# Recognizing the strands and loops of a PilZ domain

The chemical problem was to fit helices against an uneven surface of strands and loops, where hydrocarbon side chains lay among charged groups, amides and exposed backbone. A binder had to cover the nonpolar patches without depriving the polar groups of partners. The target was a PilZ domain-containing protein from Jeotgalibacillus, possibly a single domain of it, and the binder was a helical miniprotein of 93 residues.

Target sequence: MRYNRNEAFRFAFKEPLHARFSIYEVNGKEVETTEGEIQLMDLSPSGAKTYTELNIPYTANNSVKITIHFQLNESTYNFKGKIVWKKVWSDGFMYGVSFLVNEDMQQEIVKQLKIHVKSLKN

Starting binder: YPGESPEERRRRIKFLIQKNIFFKAMTIMLKDSIKALREKLEREGPDGDKEATLREGERFLAAFLKANPSMESFPGFMQASTSMLEKLIAAAQ

Predicted starting complex, target first:
């Protein structure tokens, strides 16, 4: 299968990947929020399923865009993404995040996820 | 802060972050919704159903609270919501 479609490669972390986020845009308007802690429960080239105890305002009729900062293997990333769903979970909330990254960066994520998977098989 | 445990400090810092994120994002969402309702009132003029438009504003706030549980417990949310509804009611007069 050709990997330029990248949607087939999603990796669920056994221990969630620690990250940080901030909101940079709401309904097309720039904002400056403080950073919060967030965990990546899974990761694919197109997005992530995340969890945080922080309650981010969200409705289907409003647009919320965040920056997510995380490290995978030896590389650090600072991705822009859009919240596409929100769900109450445990003592906090899960959020689906769709990344706003180009195809080259999506391929970079595939490469890094493959490296991560290989490191777990040792 | 003196006498604060590490766990109490983490809860305080989380609350401050929560307040910052919530207030900044919520303010924009509420302002946008009120602006859209005001524009509808102006567009429809004297022939419009002002009570229906006010009910849209109330339904928006109800839907907002349903989509974002526990937000009514934040001190600034109820005050901002009430202020925006009052401005819409005033515009409908």
């Amino acid at each position: 299968m050709r990997y330029n479609r990248n949607e087939a490669f999603r990796f669920a972390f056994k221990e969630p990947l620690h990250a940080r986020f901030s909101i940079y845009e709401v309904n097309g308007k720039e904002v400056e929020t403080t950073e919060g802690e967030i965990q990546l429960m899974d990761l694919s080239p197109s997005g992530a399923k995340t969890y945080t105890e922080l309650n981010i305002p969200y409705t289907a009729n409003n647009s919320v865009k965040i920056t997510i900062h995380f490290q995978l293997n030896e590389s650090t990333y600072n991705f822009k993404g859009k919240i596409v769903w929100k769900k109450v979970w445990s003592d906090g909330f899960m959020y689906g995040v769709s990344f706003l990254v180009n195809e080259d960066m999506q391929q970079e994520i595939v490469k890094q996820l493959k490296i991560h998977v290989k490191s777990l098989k040792n | 802060y003196p006498g604060e445990s590490p766990e109490e400090r983490r809860r305080r810092i989380k609350f401050l972050i929560q307040k910052n994120i919530f207030f900044k994002a919520m303010t924009i969402m509420l302002k946008d919704s009120i602006k859209a309702l005001r524009e509808k009132l102006e567009r429809e003029g004297p022939d419009g159903d002002k009570e229906a438009t006010l009910r849209e504003g109330e339904r928006f706030l109800a839907a907002f609270l349903k989509a974002n549980p526990s937000m009514e417990s934040f001190p600034g949310f109820m005050q901002a919501s009430t202020s925006m509804l009052e401005k819409l009611i005033a515009a409908a007069q």

All structures and binding changes described here were predicted by computation, not observed. Each mutant was made from, and compared with, the best design up to that point, called the parent. Mutations always refer to the binder.

## 1. Y1G/A25V

The binder's Y1 had no steady target contact, while A25, in helix 1, rested on target P57. With Y1G/A25V in place, predicted binding was stronger than for the parent, and both mutations were carried forward.

G1 made no lasting contact, but V25 reached target I23 and V26 as well as P57. Binder I21 exchanged target I23 for T33. The branched valine probably filled a nonpolar space that alanine left open, although this mutant alone could not separate the two mutations.

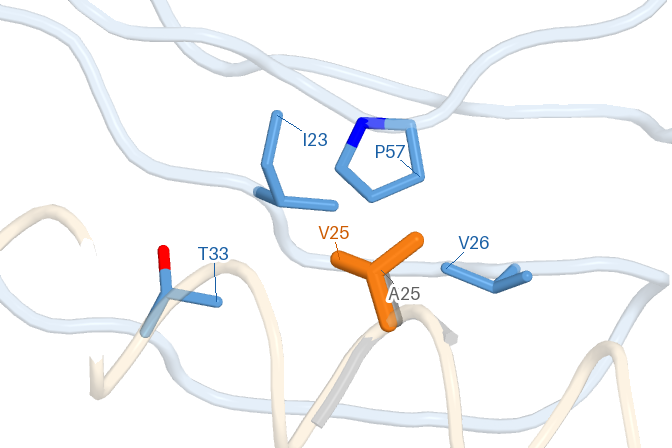
A25V is shown with the old side chain in gray, the new one in orange, and target I23, V26, T33 and P57 in blue. In every panel, a dashed line is a polar contact in that particular model; some don't hold up in repeat predictions, and the text doesn't count them.

## 2. T27R

Binder T27, in helix 1, made no steady contact with the target. With T27R in place, computed binding stayed level, and the parent was kept. Arginine found no partner either, and small shifts among neighboring contacts brought no net benefit.

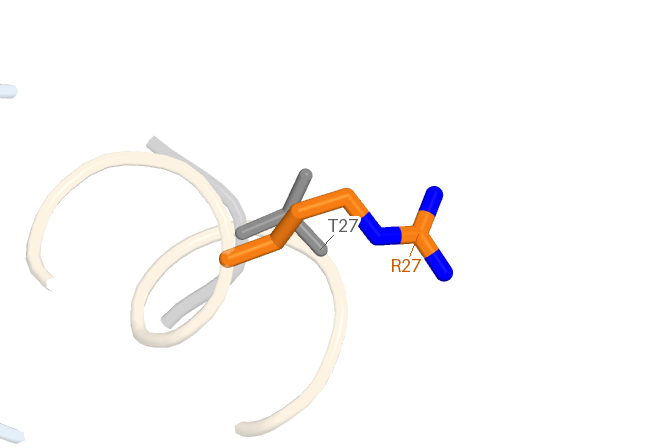
T27R is shown, with no target residue near enough to be drawn.

## 3. S83A

Binder S83 lay in helix 3, without a lasting target contact. The S83A mutant's predicted grip was no tighter or looser than before, so it was set aside. Alanine also stayed clear of the target, which suggested that the lost hydroxyl had no role in recognition.

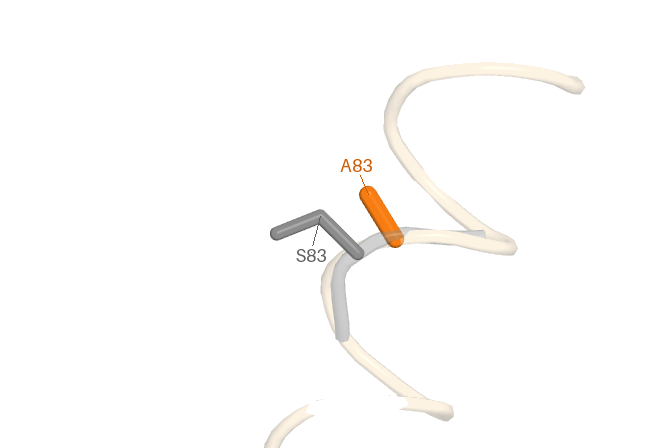
S83A is shown with the old binder laid onto the new pose and no target residue in drawing range.

## 4. R10M

Binder R10, early in helix 1, had no steady partner on the target. According to the prediction, R10M made the binder no better or worse at holding the target, and it was not retained. Methionine formed no contact, and removing the charge broke no persistent salt bridge.

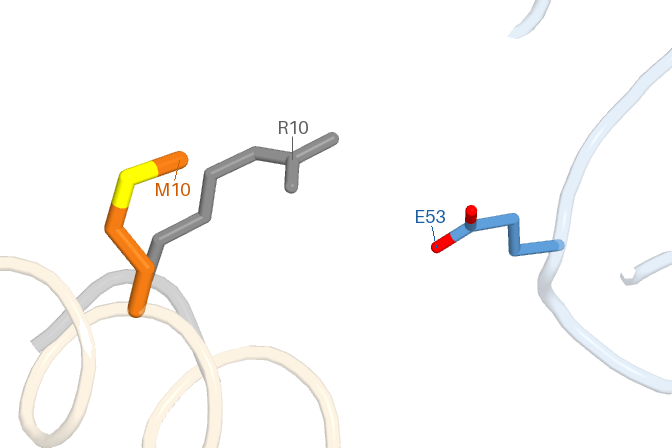
R10M is shown near target E53.

## 5. S70T

Binder S70 sat in the loop before helix 3 and had no steady target contact. With S70T in place, modelled binding was far stronger than for the parent, and this mutant became the new parent.

T70 itself did not engage the target. Instead, helix 3 made new contacts, with binder M78 against target N55 and binder I89 against target T59 and N61, while binder F64 left target P57. Threonine's branch may have restricted the loop and repositioned the helix, but the contacts did not establish a mechanism.

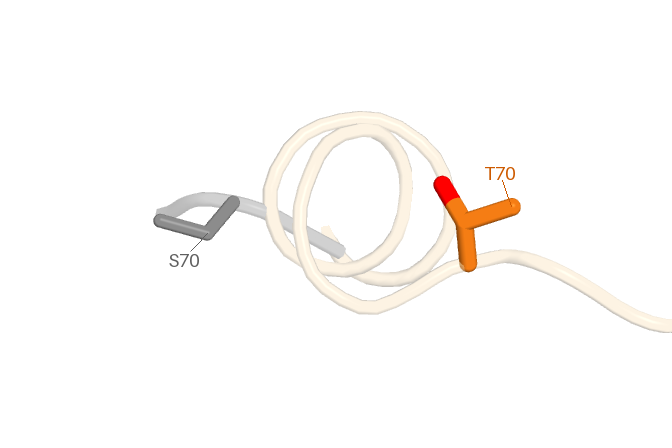
S70T is shown with the old binder laid onto the new pose and no target residue close enough to appear.

## 6. F22W/L85H

Binder F22, in helix 1, lay against target P57, and L85, in helix 3, only grazed target T59. With F22W/L85H in place, predicted binding stayed level, and neither mutation was kept.

The larger W22 covered target N55 as well as P57, while H85 brushed target T59 and N62. Binder I21 gained target I56, but binder M29 lost target V26 and binder I89 lost T59. Gains and losses may have cancelled.

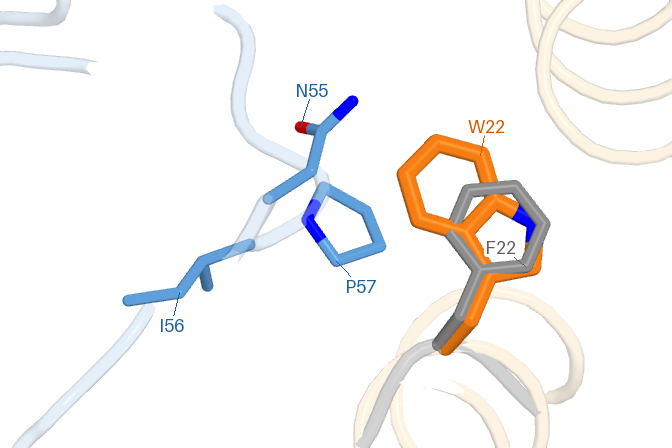
F22W is shown with target N55, I56 and P57.

## 7. V25A

Binder V25 nestled among target I23, V26 and P57. The V25A mutant's computed grip was far looser than before, so valine stayed.

Alanine retained only P57. Further off, binder I21, M78 and I89 lost target T33, N55 and T59, respectively. This reversal isolated position 25 and supported the reading of the first mutant: valine's extra methyl groups appeared to fill the nonpolar patch and help seat the rest of the binder.

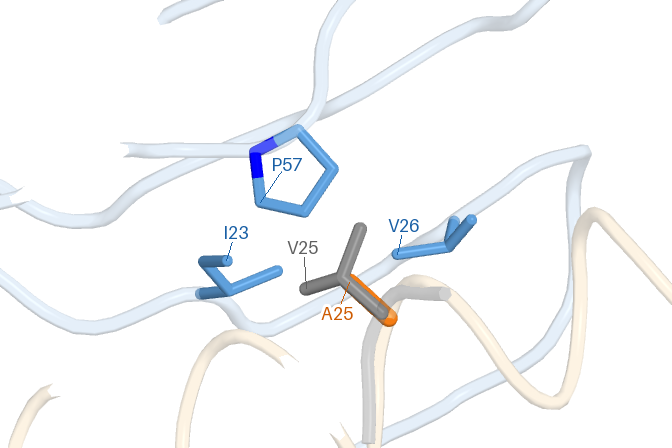
V25A is shown with target I23, V26 and P57.

## 8. I89L

Binder I89, late in helix 3, leaned on target T59 and N61. The prediction made I89L no better or worse at holding the target, and the parent stood. Leucine kept the same partners, suggesting that this polar loop was indifferent to where the side chain branched.

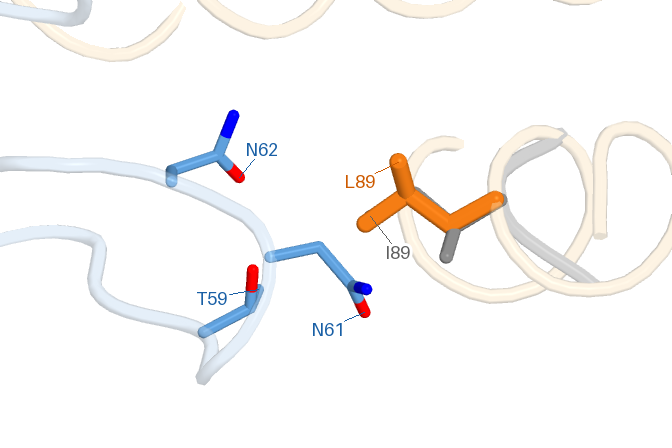
I89L is shown with target T59, N61 and N62.

## 9. K24R

Binder K24, in helix 1, hydrogen-bonded to the backbone of target E32 and lay along target T33. With K24R in place, predicted binding was far weaker than for the parent, and lysine was retained.

Arginine still touched T33 but lost the hydrogen bond. Binder I17, I21 and M26 also lost target T34, T33 and P57, respectively, and new contacts elsewhere did not compensate. The charge was unchanged, so geometry was the likely cause: the broad, flat guanidinium group apparently could not meet the backbone as lysine's compact ammonium group had.

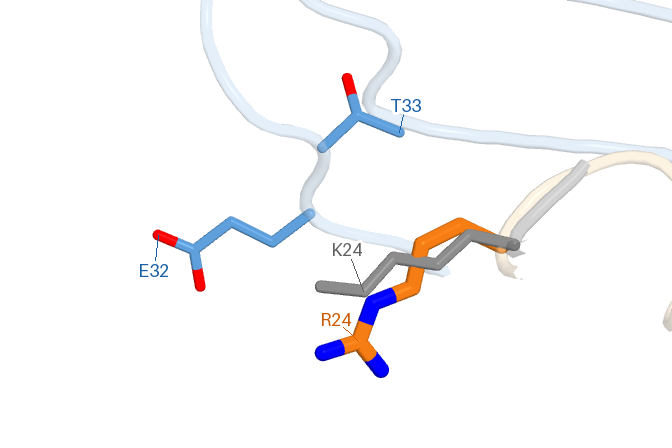
K24R is shown with target E32 and T33.

## 10. Q18N

Binder Q18, in helix 1, touched target L54 and N55 and hydrogen-bonded to the N55 backbone. With Q18N in place, modelled binding held steady, and the parent was unchanged. Asparagine preserved all these interactions despite being a methylene shorter, so either amide seemed able to reach the loop.

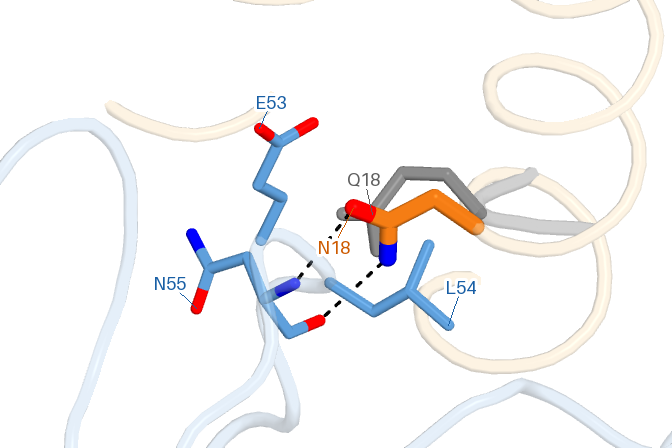
Q18N is shown with target E53, L54 and N55.

## 11. I89Y

The parent's I89 contacted target T59 and N61. The I89Y mutant's predicted grip was neither tighter nor looser, and it was not adopted. Tyrosine kept N61 and gave up T59, adding packing and a hydrogen bond to target N62. Such a bond may gain little where water can serve as the partner instead.

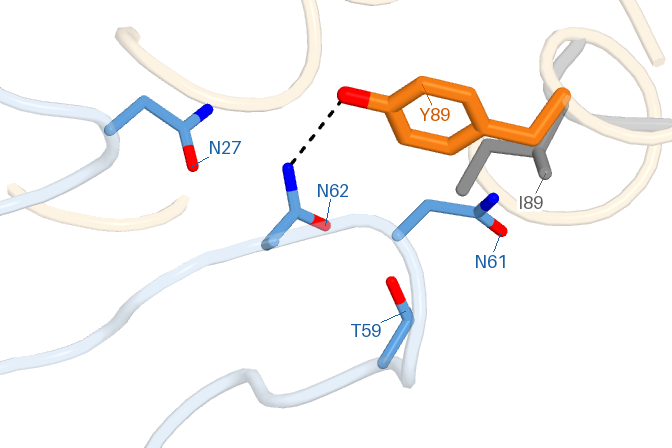
I89Y is shown with target N27, T59, N61 and N62.

## 12. M84I

Binder M84, in helix 3, had no persistent target contact. According to the prediction, M84I left the binder's hold on the target about the same, and methionine remained. Isoleucine likewise stayed out of the interface, so the change in shape probably had little to act on.

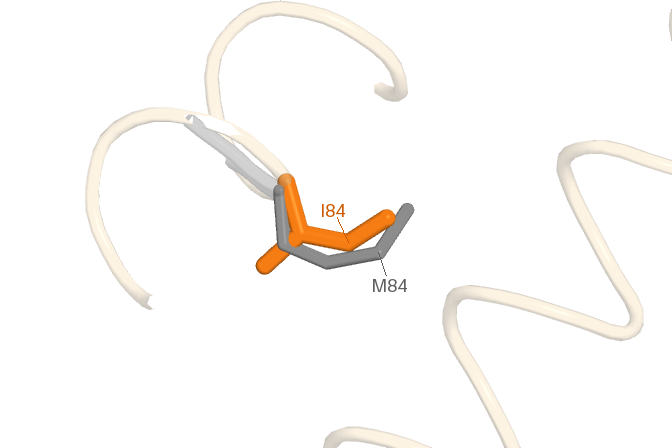
M84I is shown, with no target residue within drawing distance.

## 13. M26E/D32F

In helix 1, binder M26 rested on target P57, while D32 hydrogen-bonded to target N27 and formed a salt bridge with target K29. With M26E/D32F in place, computed binding was far weaker than for the parent, and the pair was discarded.

E26 scarcely reached P57, and F32 lay against N27 with neither polar interaction. Binder M78 and I89 also lost their target contacts. A carboxylate is a poor partner for a proline ring, and a phenyl group cannot form a salt bridge, so either mutation or both could have been responsible.

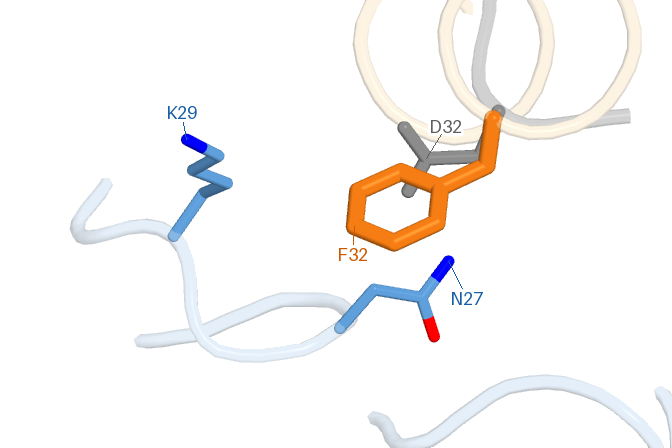
D32F is shown with target N27 and K29.

## 14. A92L

Binder A92, at the end of helix 3, made no steady target contact. With A92L in place, predicted binding stayed level, and the parent was kept. Leucine found no target surface to cover, and although binder L85 settled onto target T59, that evidently added little.

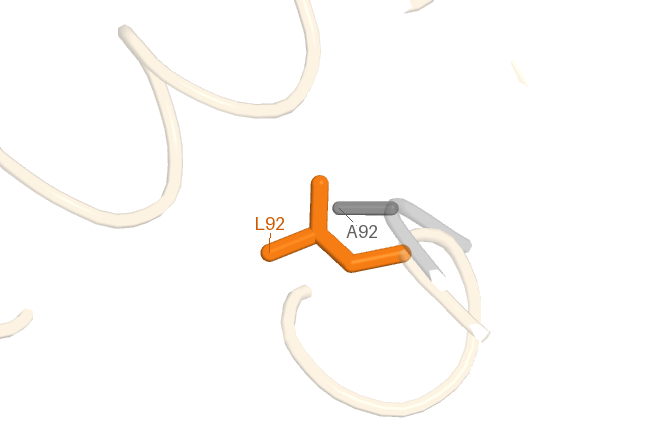
A92L is shown, with no target residue near enough to include.

## 15. I21Y/D32K

Binder I21, in helix 1, touched target F21 and T33, and binder D32 paired with target N27 and K29. The I21Y/D32K mutant's modelled grip was looser than before, and neither mutation was carried forward.

Y21 packed more widely and hydrogen-bonded to the backbone of target F21, T34 and G36. However, binder I17 and N20 lost their packing on target T34, and binder V25 lost target I23. K32 touched target N27 and hydrogen-bonded to the backbone of target N61, but the salt bridge was gone. Crowding by tyrosine, a positive charge near target K29, or both may have outweighed the new bonds.

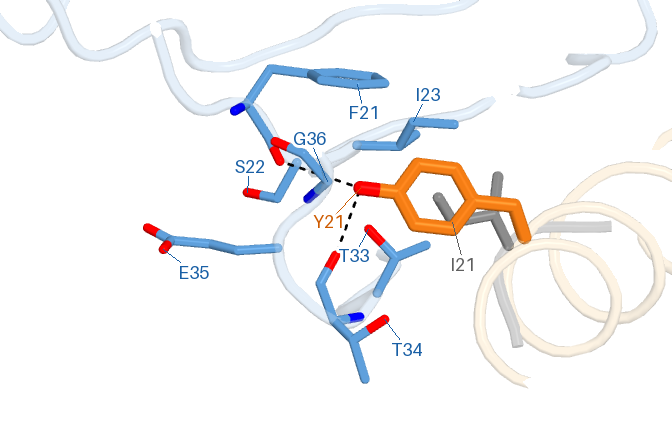
I21Y is shown with target F21, S22, I23, T33, T34, E35 and G36.

## 16. G1N/I28V

Binder G1 had no steady target contact, whereas I28, in helix 1, lay across target V26, K29 and V31. G1N/I28V was predicted to make the binder no better or worse at holding the target, so the parent stood.

N1 found no partner. The shorter V28 kept only target V26, while binder I21 gained target I56. The contacts with K29 and V31 thus seemed dispensable in this combination.

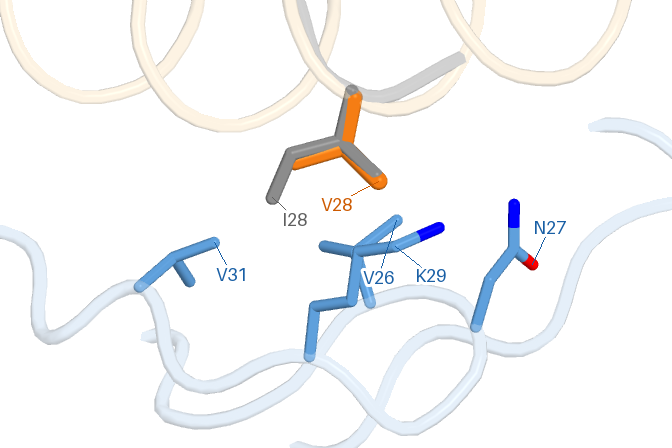
I28V is shown with target V26, N27, K29 and V31.

## The resulting design

The best design was the fifth mutant, carrying Y1G/A25V/S70T. Its interface was modelled with confidence, and its predicted binding was far stronger than that of the starting binder.

Final binder: GPGESPEERRRRIKFLIQKNIFFKVMTIMLKDSIKALREKLEREGPDGDKEATLREGERFLAAFLKANPTMESFPGFMQASTSMLEKLIAAAQ

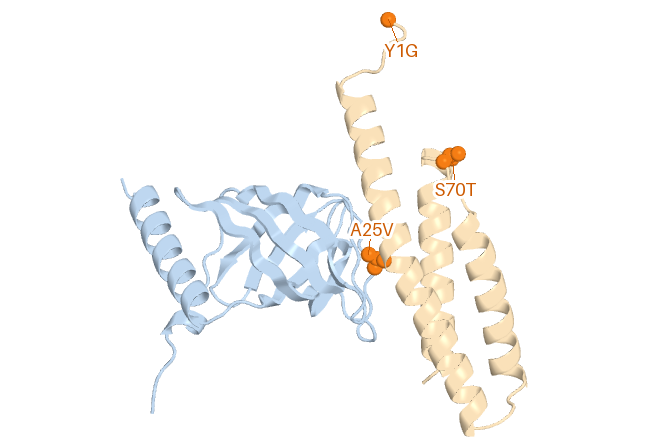
The final complex is shown with the target in pale blue, the binder in pale orange, and side chains that differ from the start as orange spheres.

## What the target asked of a binder

The predictions favored an interface carried by helix 1, with nonpolar side chains at binder positions 21, 22, 25, 26, 28 and 29. Valine at 25, bridging target I23, V26 and P57, had the clearest support. Around this patch they favored lysine at 24 for the target's E32 backbone and, less certainly, aspartate at 32 for target N27 and K29. Either amide served at 18. Threonine at 70 appeared to help indirectly, by bringing helix 3 against the target's loop, where binder position 89 accepted isoleucine, leucine or tyrosine.

The predictions argued against alanine at 25, arginine at 24, and the pairs M26E/D32F and I21Y/D32K, both of which removed the salt bridge to target K29. Additional contacts alone did not ensure better predicted binding, and side chains that fitted the nonpolar patch while preserving the surrounding polar pairings fared best.